Reading an antibody interface one variant at a time

The target, a colicin D immunity protein domain-containing protein from an unclassified Bacillus (possibly just one domain of it): MLDKYIKLIESFLKNEIGVAEFEKKYFKTFLNDPDEKELDEESFTILNDLFESVDCYWHECKPGEETDFEISEEQLRVDTQKALQGLYFLKRS

The starting antibody Fv: VH: QVQLKESGPGLVAPSQSLSITCTVSGFSLTKYKVNWVRQPPGKGLEWLGMINYRGSASYNSALKSRLSISKDNSKSQVFLKMNSLHTDDTARYYCARSYLGALDYWGQGTTLTVSS VL: DIQMTQSPASLSASVGETVTITCRASGNIYNDLAWYQQKQGKSPQLLVYYADDLEDGVPSRFSGSGSGTQYSLKINSLQPEDFGSYYCQHFRGSVPTFGGGTKLEIK

Structure prediction before any mutation:
Amino acid sequence: MLDKYIKLIESFLKNEIGVAEFEKKYFKTFLNDPDEKELDEESFTILNDLFESVDCYWHECKPGEETDFEISEEQLRVDTQKALQGLYFLKRS
Amino acid sequence: QVQLKESGPGLVAPSQSLSITCTVSGFSLTKYKVNWVRQPPGKGLEWLGMINYRGSASYNSALKSRLSISKDNSKSQVFLKMNSLHTDDTARYYCARSYLGALDYWGQGTTLTVSS
Amino acid sequence: DIQMTQSPASLSASVGETVTITCRASGNIYNDLAWYQQKQGKSPQLLVYYADDLEDGVPSRFSGSGSGTQYSLKINSLQPEDFGSYYCQHFRGSVPTFGGGTKLEIK
């Protein structure tokens, strides 16, 4: 279940896909997840927090100019790395 | 199937307040943002604001002091309140769902007339 | 705030013709642009998102294009059901705005 998210996140963090492709795929995967009911609370929280960060990304938001509604790519990558570490921890449990 | 439906008072006097309810089905308000858009008779579309999945709202800067958007996730309802109505607020009011930034599903709209 | 300038404001055309509607943004919107069709007395309907991605169920005679500050909607071989109003919208950040609209009328 978490492997599809981990694979997508890793491809973005390795620069194999860009932010626009990551945004589209993450929205599609998370919002249409047939397995959502099987996610435990911790996994859902990590994935939902990342979804909110992806939704706030804006091309012209510079580092240090983040708001409640707009974040930079730098901040998105920080948030995505945090999500990845959390997912790795839960997978090993 | 995704549906949105607006319900409002129809006719309101100037200086009073507007309350419109958007009832949604076929999707969860915990996963999608909902927007409010209005259209005065014979004119174009004007974005009013949106509420995100966490319940945080953003607003059109010109109208911000008069607008409030809230929701009840368990009832699948989004609420628009507008204070201090003017005749210029006469319009059709829509709610619409965001998907990838675009508004992919719209309600049928409800007409508000502000007249004494 | 980004301002959208849509042109023309109105357009007369015959069935079978090809038309182009344009939107110009006051700054780069990075293809975060949608096109909507609104028929008389109806709600708007999404046609195109991300400047050139066609929404499911929209006929292939519609196409979007553009980048940076300049975007277009092209309708090939107009059909009777294509007449109505068209709006562009950018969805940059938390303050999306609409273009002024284009009314497409039968000649």

The site is largely helical and rich in acid. Target E36, E52 and D55 pair with heavy-chain K31, R54 and K33, while target K24 pairs with light-chain D53. Among these charges lie the target's hydrophobic F27, L31 and F51, and its loops present W58 and F69. Numbering is sequential along each chain, rather than by an antibody scheme. All structures and changes in binding here come from computation, not experiment. Each variant is made from, and compared with, the best so far: the working design.

Problem. How does heavy-chain S58F, in CDR-H2, look for binding?

Solution. Very poor; predicted binding deteriorates sharply. The serine rests against target F69, and a second aromatic ring might seem a natural partner. Yet the variant yields no reliable pose, so perhaps the ring has no room. We keep serine.

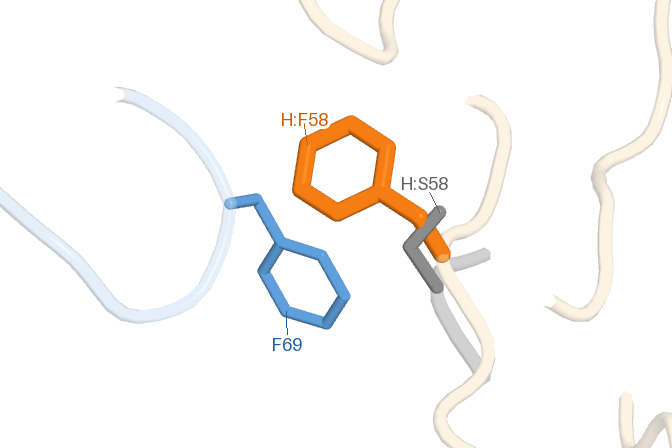
Heavy-chain S58F beside target F69, with the old side chain gray, the new one orange and target residues blue. In every panel, a dashed line is a polar contact in that particular model; the text goes by what most predictions agree on, which may be fewer bonds.

Problem. How does heavy-chain S56K with light-chain D53S alter recognition of the target?

Solution. Predicted recognition worsens greatly. Heavy-chain S56 lies against target F69, and light-chain D53 supplies the salt bridge to target K24. The variant cannot be placed with confidence. Either the long lysine or the missing charge could be responsible, and both mutations are dropped.

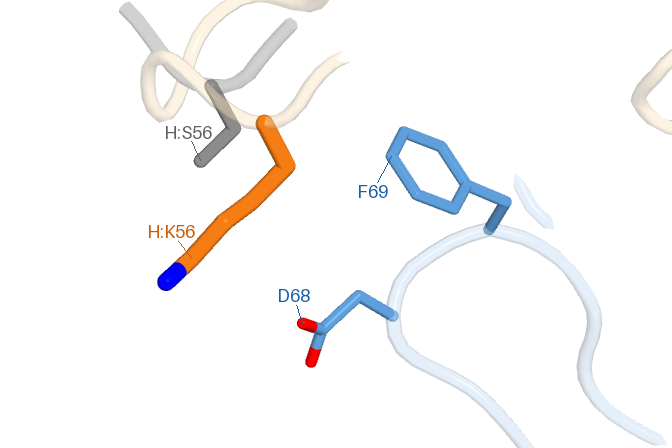
Heavy-chain S56K with target D68 and F69.

Problem. Rate heavy-chain K33Y, in CDR-H1, as positive, negative or null for affinity.

Solution. Negative, by prediction. Lysine forms a salt bridge with target D55, which neutral tyrosine cannot replace. The variant's pose is uncertain, but the lost charge is a plausible cause. Lysine stays.

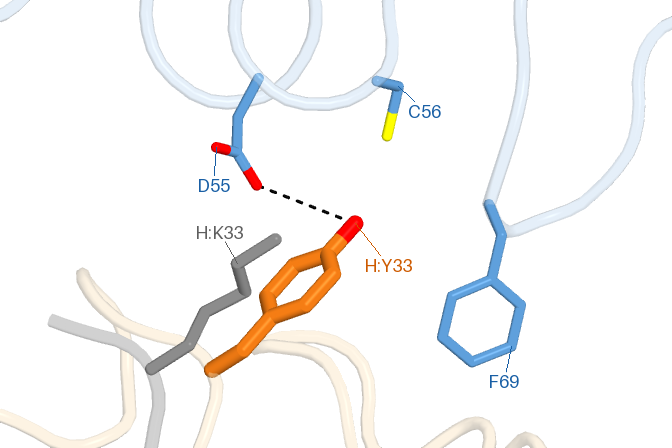
Heavy-chain K33Y with target D55, C56 and F69.

Problem. Claim: the variant with heavy-chain A57T and light-chain D32N binds about as well as the working design. True or false?

Solution. False; it is predicted to bind worse. Heavy-chain A57 only grazes target F69, while light-chain D32 sits against target W58. No dependable pose emerges to show which mutation does the harm, so we set the pair aside.

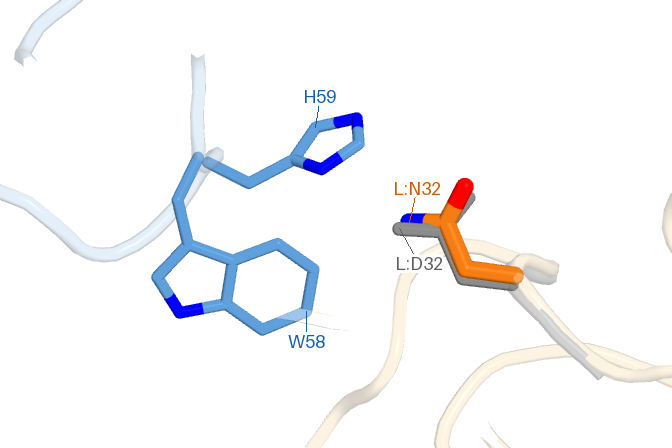
Light-chain D32N near target W58 and H59, with the variant laid onto the earlier design's pose.

Problem. What is the outlook for binding with heavy-chain L100A, in CDR-H3?

Solution. Promising: predicted binding improves. Leucine packs against target F27, and alanine still does. A methyl group apparently suffices, and may let the loop settle more comfortably against the helix. This becomes the working design.

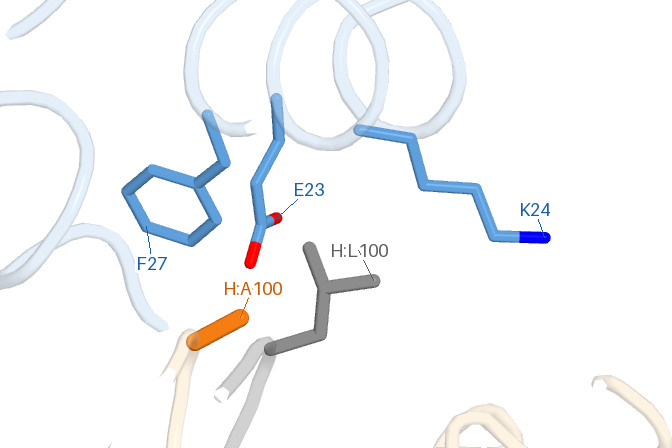
Heavy-chain L100A with target E23, K24 and F27.

Problem. What does heavy-chain K33R/S58A do to recognition?

Solution. Recognition improves in the model. Arginine keeps the salt bridge to target D55 and adds a hydrogen bond to that residue's backbone, something its broad guanidinium group is well suited to. Alanine stays small and preserves the contact with target F69. We cannot divide the credit, and both go forward.

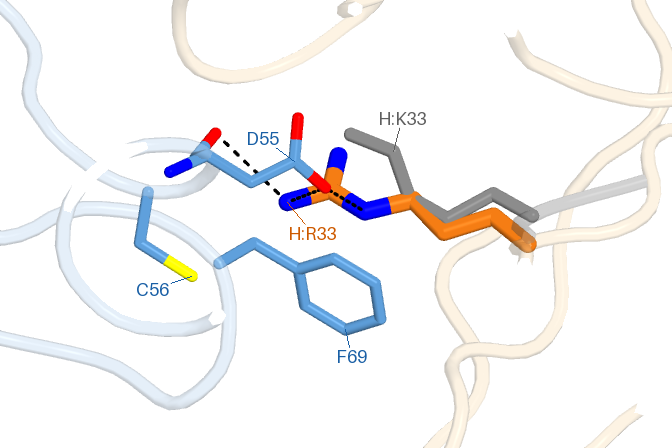
Heavy-chain K33R with target D55, C56 and F69.

Problem. Is heavy-chain K31R with light-chain D32N/F91G positive, negative or null for affinity?

Solution. Positive, the prediction says. Heavy-chain R31 retains the salt bridge to target E36 but gives up lysine's packing on target F30. Light-chain D32 now lies near the like-charged target E23; asparagine removes that charge and only brushes E23 and W58. Light-chain position 91 has no lasting target contact either way.

Elsewhere, the heavy-chain A100 backbone gains a hydrogen bond to target D55, and light-chain R92 gains bonds to the backbone of target V54 and Y57, while light-chain Y50 loses its bond to target E23. Relieved repulsion may help, although D32N also appeared in an earlier losing pair. All three mutations are kept.

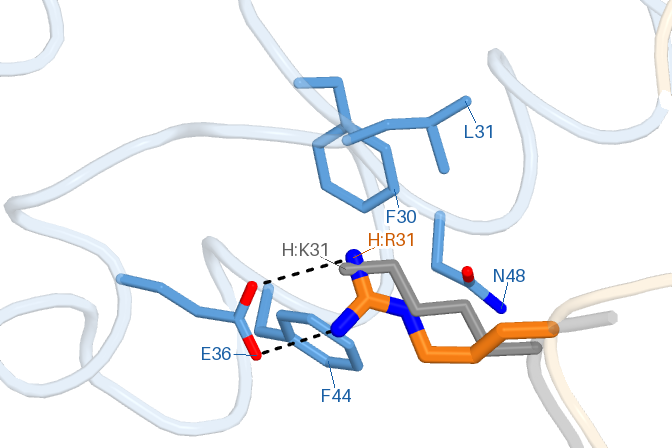
Heavy-chain K31R with target F30, L31, E36, F44 and N48.

Problem. Claim: heavy-chain Y53F with light-chain D53A/G93Y leaves binding about equal. True or false?

Solution. False; the variant is predicted to bind far worse. Heavy-chain F53 packs on target F51 and E52 but lacks the hydroxyl that bonds to D55. Light-chain A53 forfeits the salt bridge to target K24. Light-chain Y93 lies against target Y57 and W58, where glycine makes only faint contact with W58 and E70. Hydrogen bonds also vanish from heavy-chain N52 and A100 and light-chain S94. The added packing seems a poor trade for these polar contacts, and we discard all three.

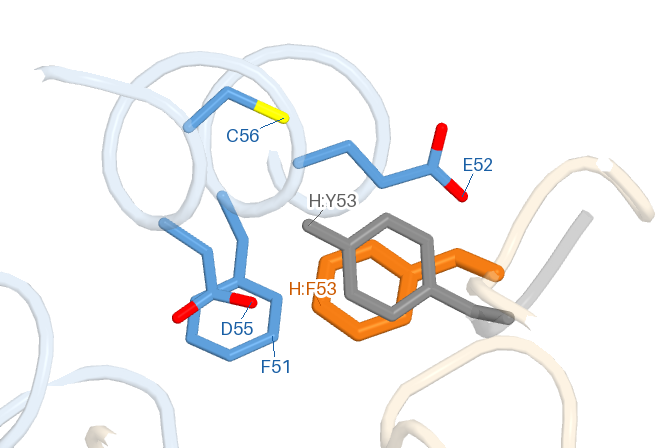
Heavy-chain Y53F with target F51, E52, D55 and C56.

Problem. How does heavy-chain R54K, in CDR-H2, look for binding?

Solution. Unremarkable, with predicted binding about unchanged. Arginine's salt bridge to target E52 gives way to a glancing contact, and the light-chain S94 backbone loses its hydrogen bond to target E70. Neither appears essential, at least with a positive charge still in place. Arginine stays.

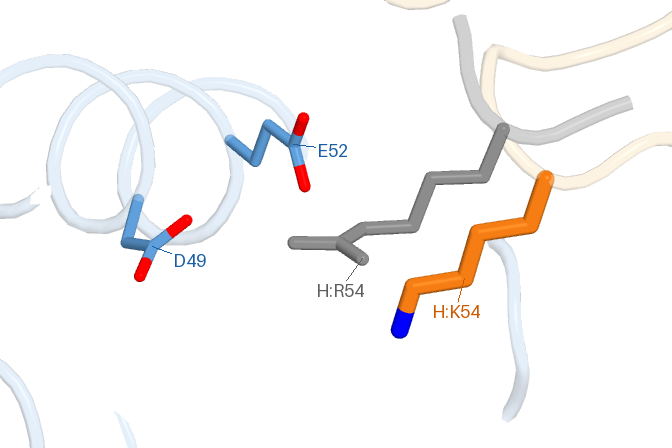
Heavy-chain R54K with target D49 and E52.

Problem. How does light-chain N32V, in CDR-L1, alter recognition?

Solution. Modelled recognition worsens. Valine packs on target W58, which asparagine only skims, and heavy-chain R31 gains contact with target F30. The light-chain S94 bond to target E70 is lost, but the previous variant tolerates that. The contacts offer no clear explanation; perhaps a polar side chain sits better near target E23. We retain asparagine.

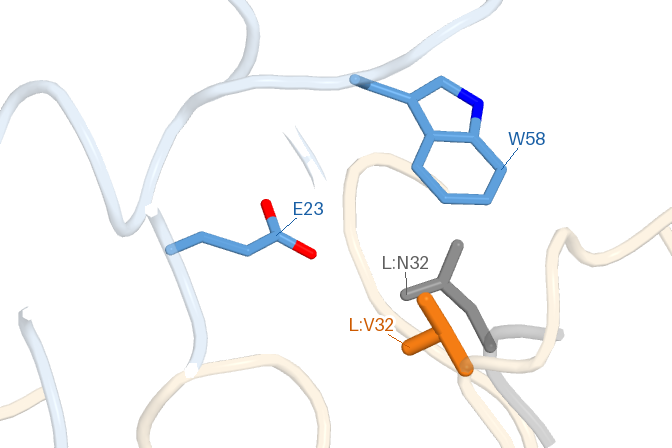
Light-chain N32V with target E23 and W58.

Problem. Rate heavy-chain Y32F, in CDR-H1, as positive, negative or null for affinity.

Solution. Positive, as computed. Tyrosine packs on target L31; phenylalanine does too, and also reaches F51. Light-chain Y50 regains its hydrogen bond to target E23 and packs against E23 and F27. This hydrophobic patch probably prefers a ring without a hydroxyl. The mutation joins the working design.

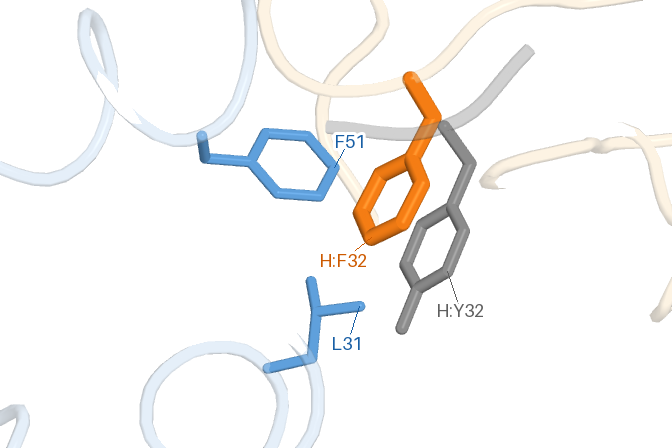
Heavy-chain Y32F with target L31 and F51.

Problem. Claim: heavy-chain A102I with light-chain P96W binds about as well as the working design. True or false?

Solution. False; the variant is predicted to bind better. Neither position, in CDR-H3 and CDR-L3 respectively, touches the target steadily before or after. Light-chain R92 swaps its bond to the backbone of target V54 for one to that of D55, and light-chain Y50 leaves target F27. These shifts hardly explain the gain, though the larger side chains might brace the loops. Both are adopted.

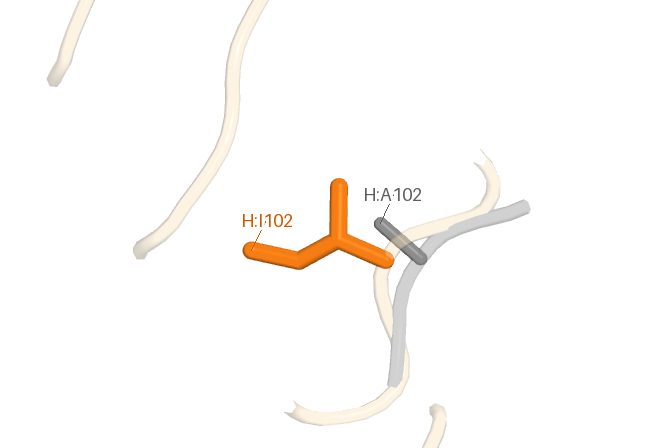
Heavy-chain A102I, with no target residue close enough to be drawn.

Problem. How does binding look with heavy-chain S56D, in CDR-H2?

Solution. Much the same, by prediction. Aspartate keeps serine's packing on target D68 and F69, but replaces a hydrogen bond to D68 with a meeting of like charges. Heavy-chain R54 takes over from N52 in bonding to the D68 backbone, and light-chain S94 bonds to target E70. Gains and losses may cancel. Serine remains.

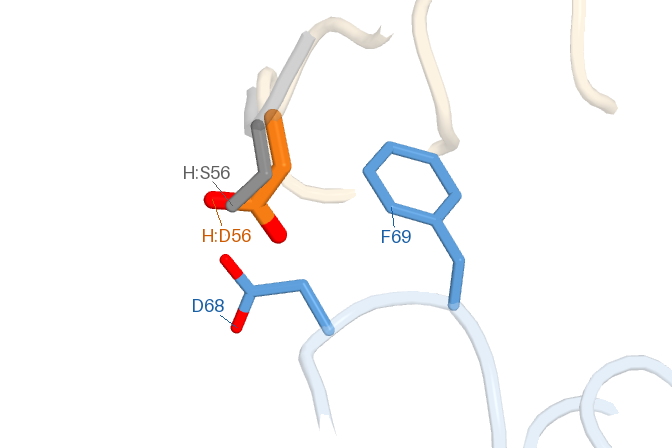
Heavy-chain S56D with target D68 and F69.

Problem. Does the neighbouring heavy-chain A57N alter recognition?

Solution. Predicted recognition is essentially unchanged. Both side chains merely graze target F69, so the position probably contributes little directly. The light-chain S94 bond to target E70 appears without evident benefit. We keep alanine.

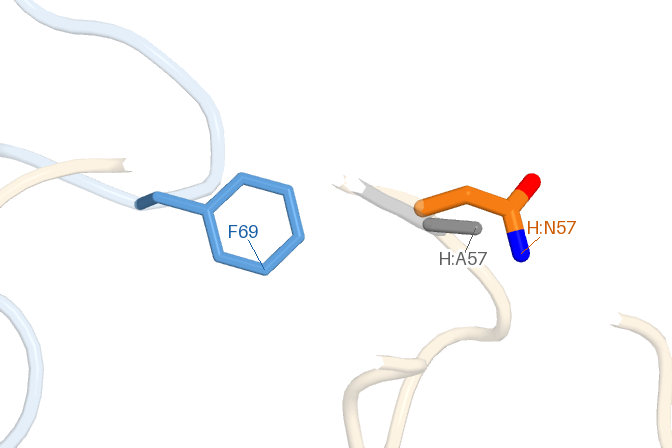
Heavy-chain A57N beside target F69.

Problem. Rate heavy-chain R31K/N52D with light-chain Y30R for affinity: positive, negative or null?

Solution. Negative, in the model. Heavy-chain K31 keeps arginine's packing on target F44 but loses the salt bridge to E36. Heavy-chain D52 still meets target F69, but trades a bond to the D68 backbone for charge repulsion. Light-chain R30 retains only packing on target H59, losing tyrosine's hydrogen bonds to H59 and E60 and its packing on E60. A new bond from the light-chain N28 backbone to H59 seems too little compensation. Any of the three could be at fault, and none is kept.

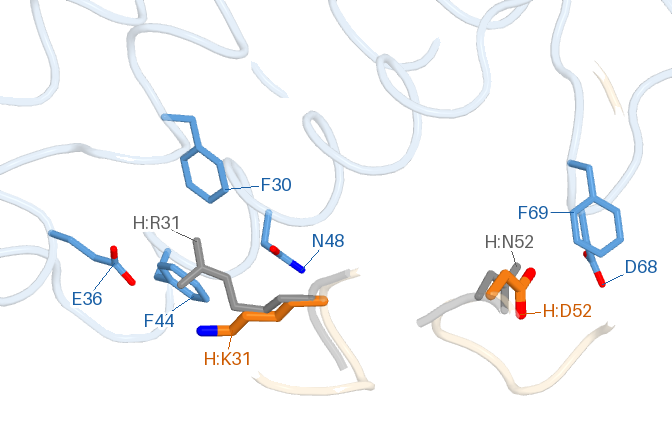
Heavy-chain R31K/N52D with target F30, E36, F44, N48, D68 and F69.

The best design overall carries heavy-chain K31R/Y32F/K33R/S58A/L100A/A102I and light-chain D32N/F91G/P96W. It has a confidently modelled interface and is predicted to bind far better than the start.

Its sequence: VH: QVQLKESGPGLVAPSQSLSITCTVSGFSLTRFRVNWVRQPPGKGLEWLGMINYRGSAAYNSALKSRLSISKDNSKSQVFLKMNSLHTDDTARYYCARSYAGILDYWGQGTTLTVSS VL: DIQMTQSPASLSASVGETVTITCRASGNIYNNLAWYQQKQGKSPQLLVYYADDLEDGVPSRFSGSGSGTQYSLKINSLQPEDFGSYYCQHGRGSVWTFGGGTKLEIK

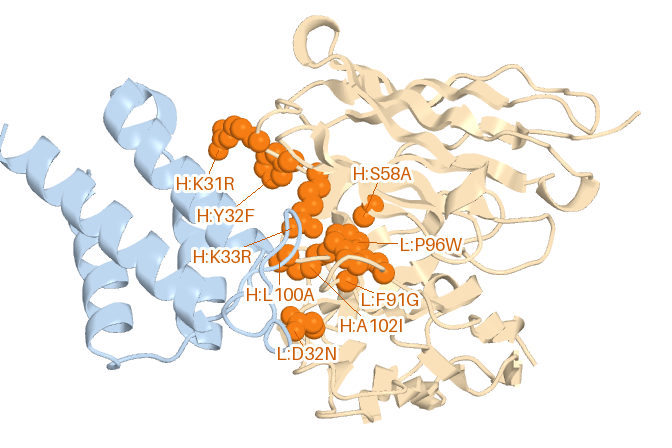
The whole final complex, with the target pale blue, the binder pale orange and side chains that differ from the start as orange spheres.

What, then, does this target want? The predictions favor a positive charge at heavy-chain 33 for target D55, a hydroxyl-free ring at heavy-chain 32 by target L31, and small side chains at heavy-chain 100 and 58 against target F27 and F69. Heavy-chain 54, 56 and 57 tolerate some change.

The favored design also pairs heavy-chain R31 with target E36, N52 with the target D68 backbone and Y53 with target D55, while heavy-chain Y99 covers target F27, L31 and F51. Light-chain Y30 holds target H59 and E60, light-chain D53 meets target K24, and light-chain Y50 and R92 engage target E23. These roles are less certain, since none is tested alone.

The predictions argue against phenylalanine at heavy-chain 58, tyrosine at heavy-chain 33, valine in place of asparagine at light-chain 32, and giving up several polar contacts at once, even in exchange for more packing.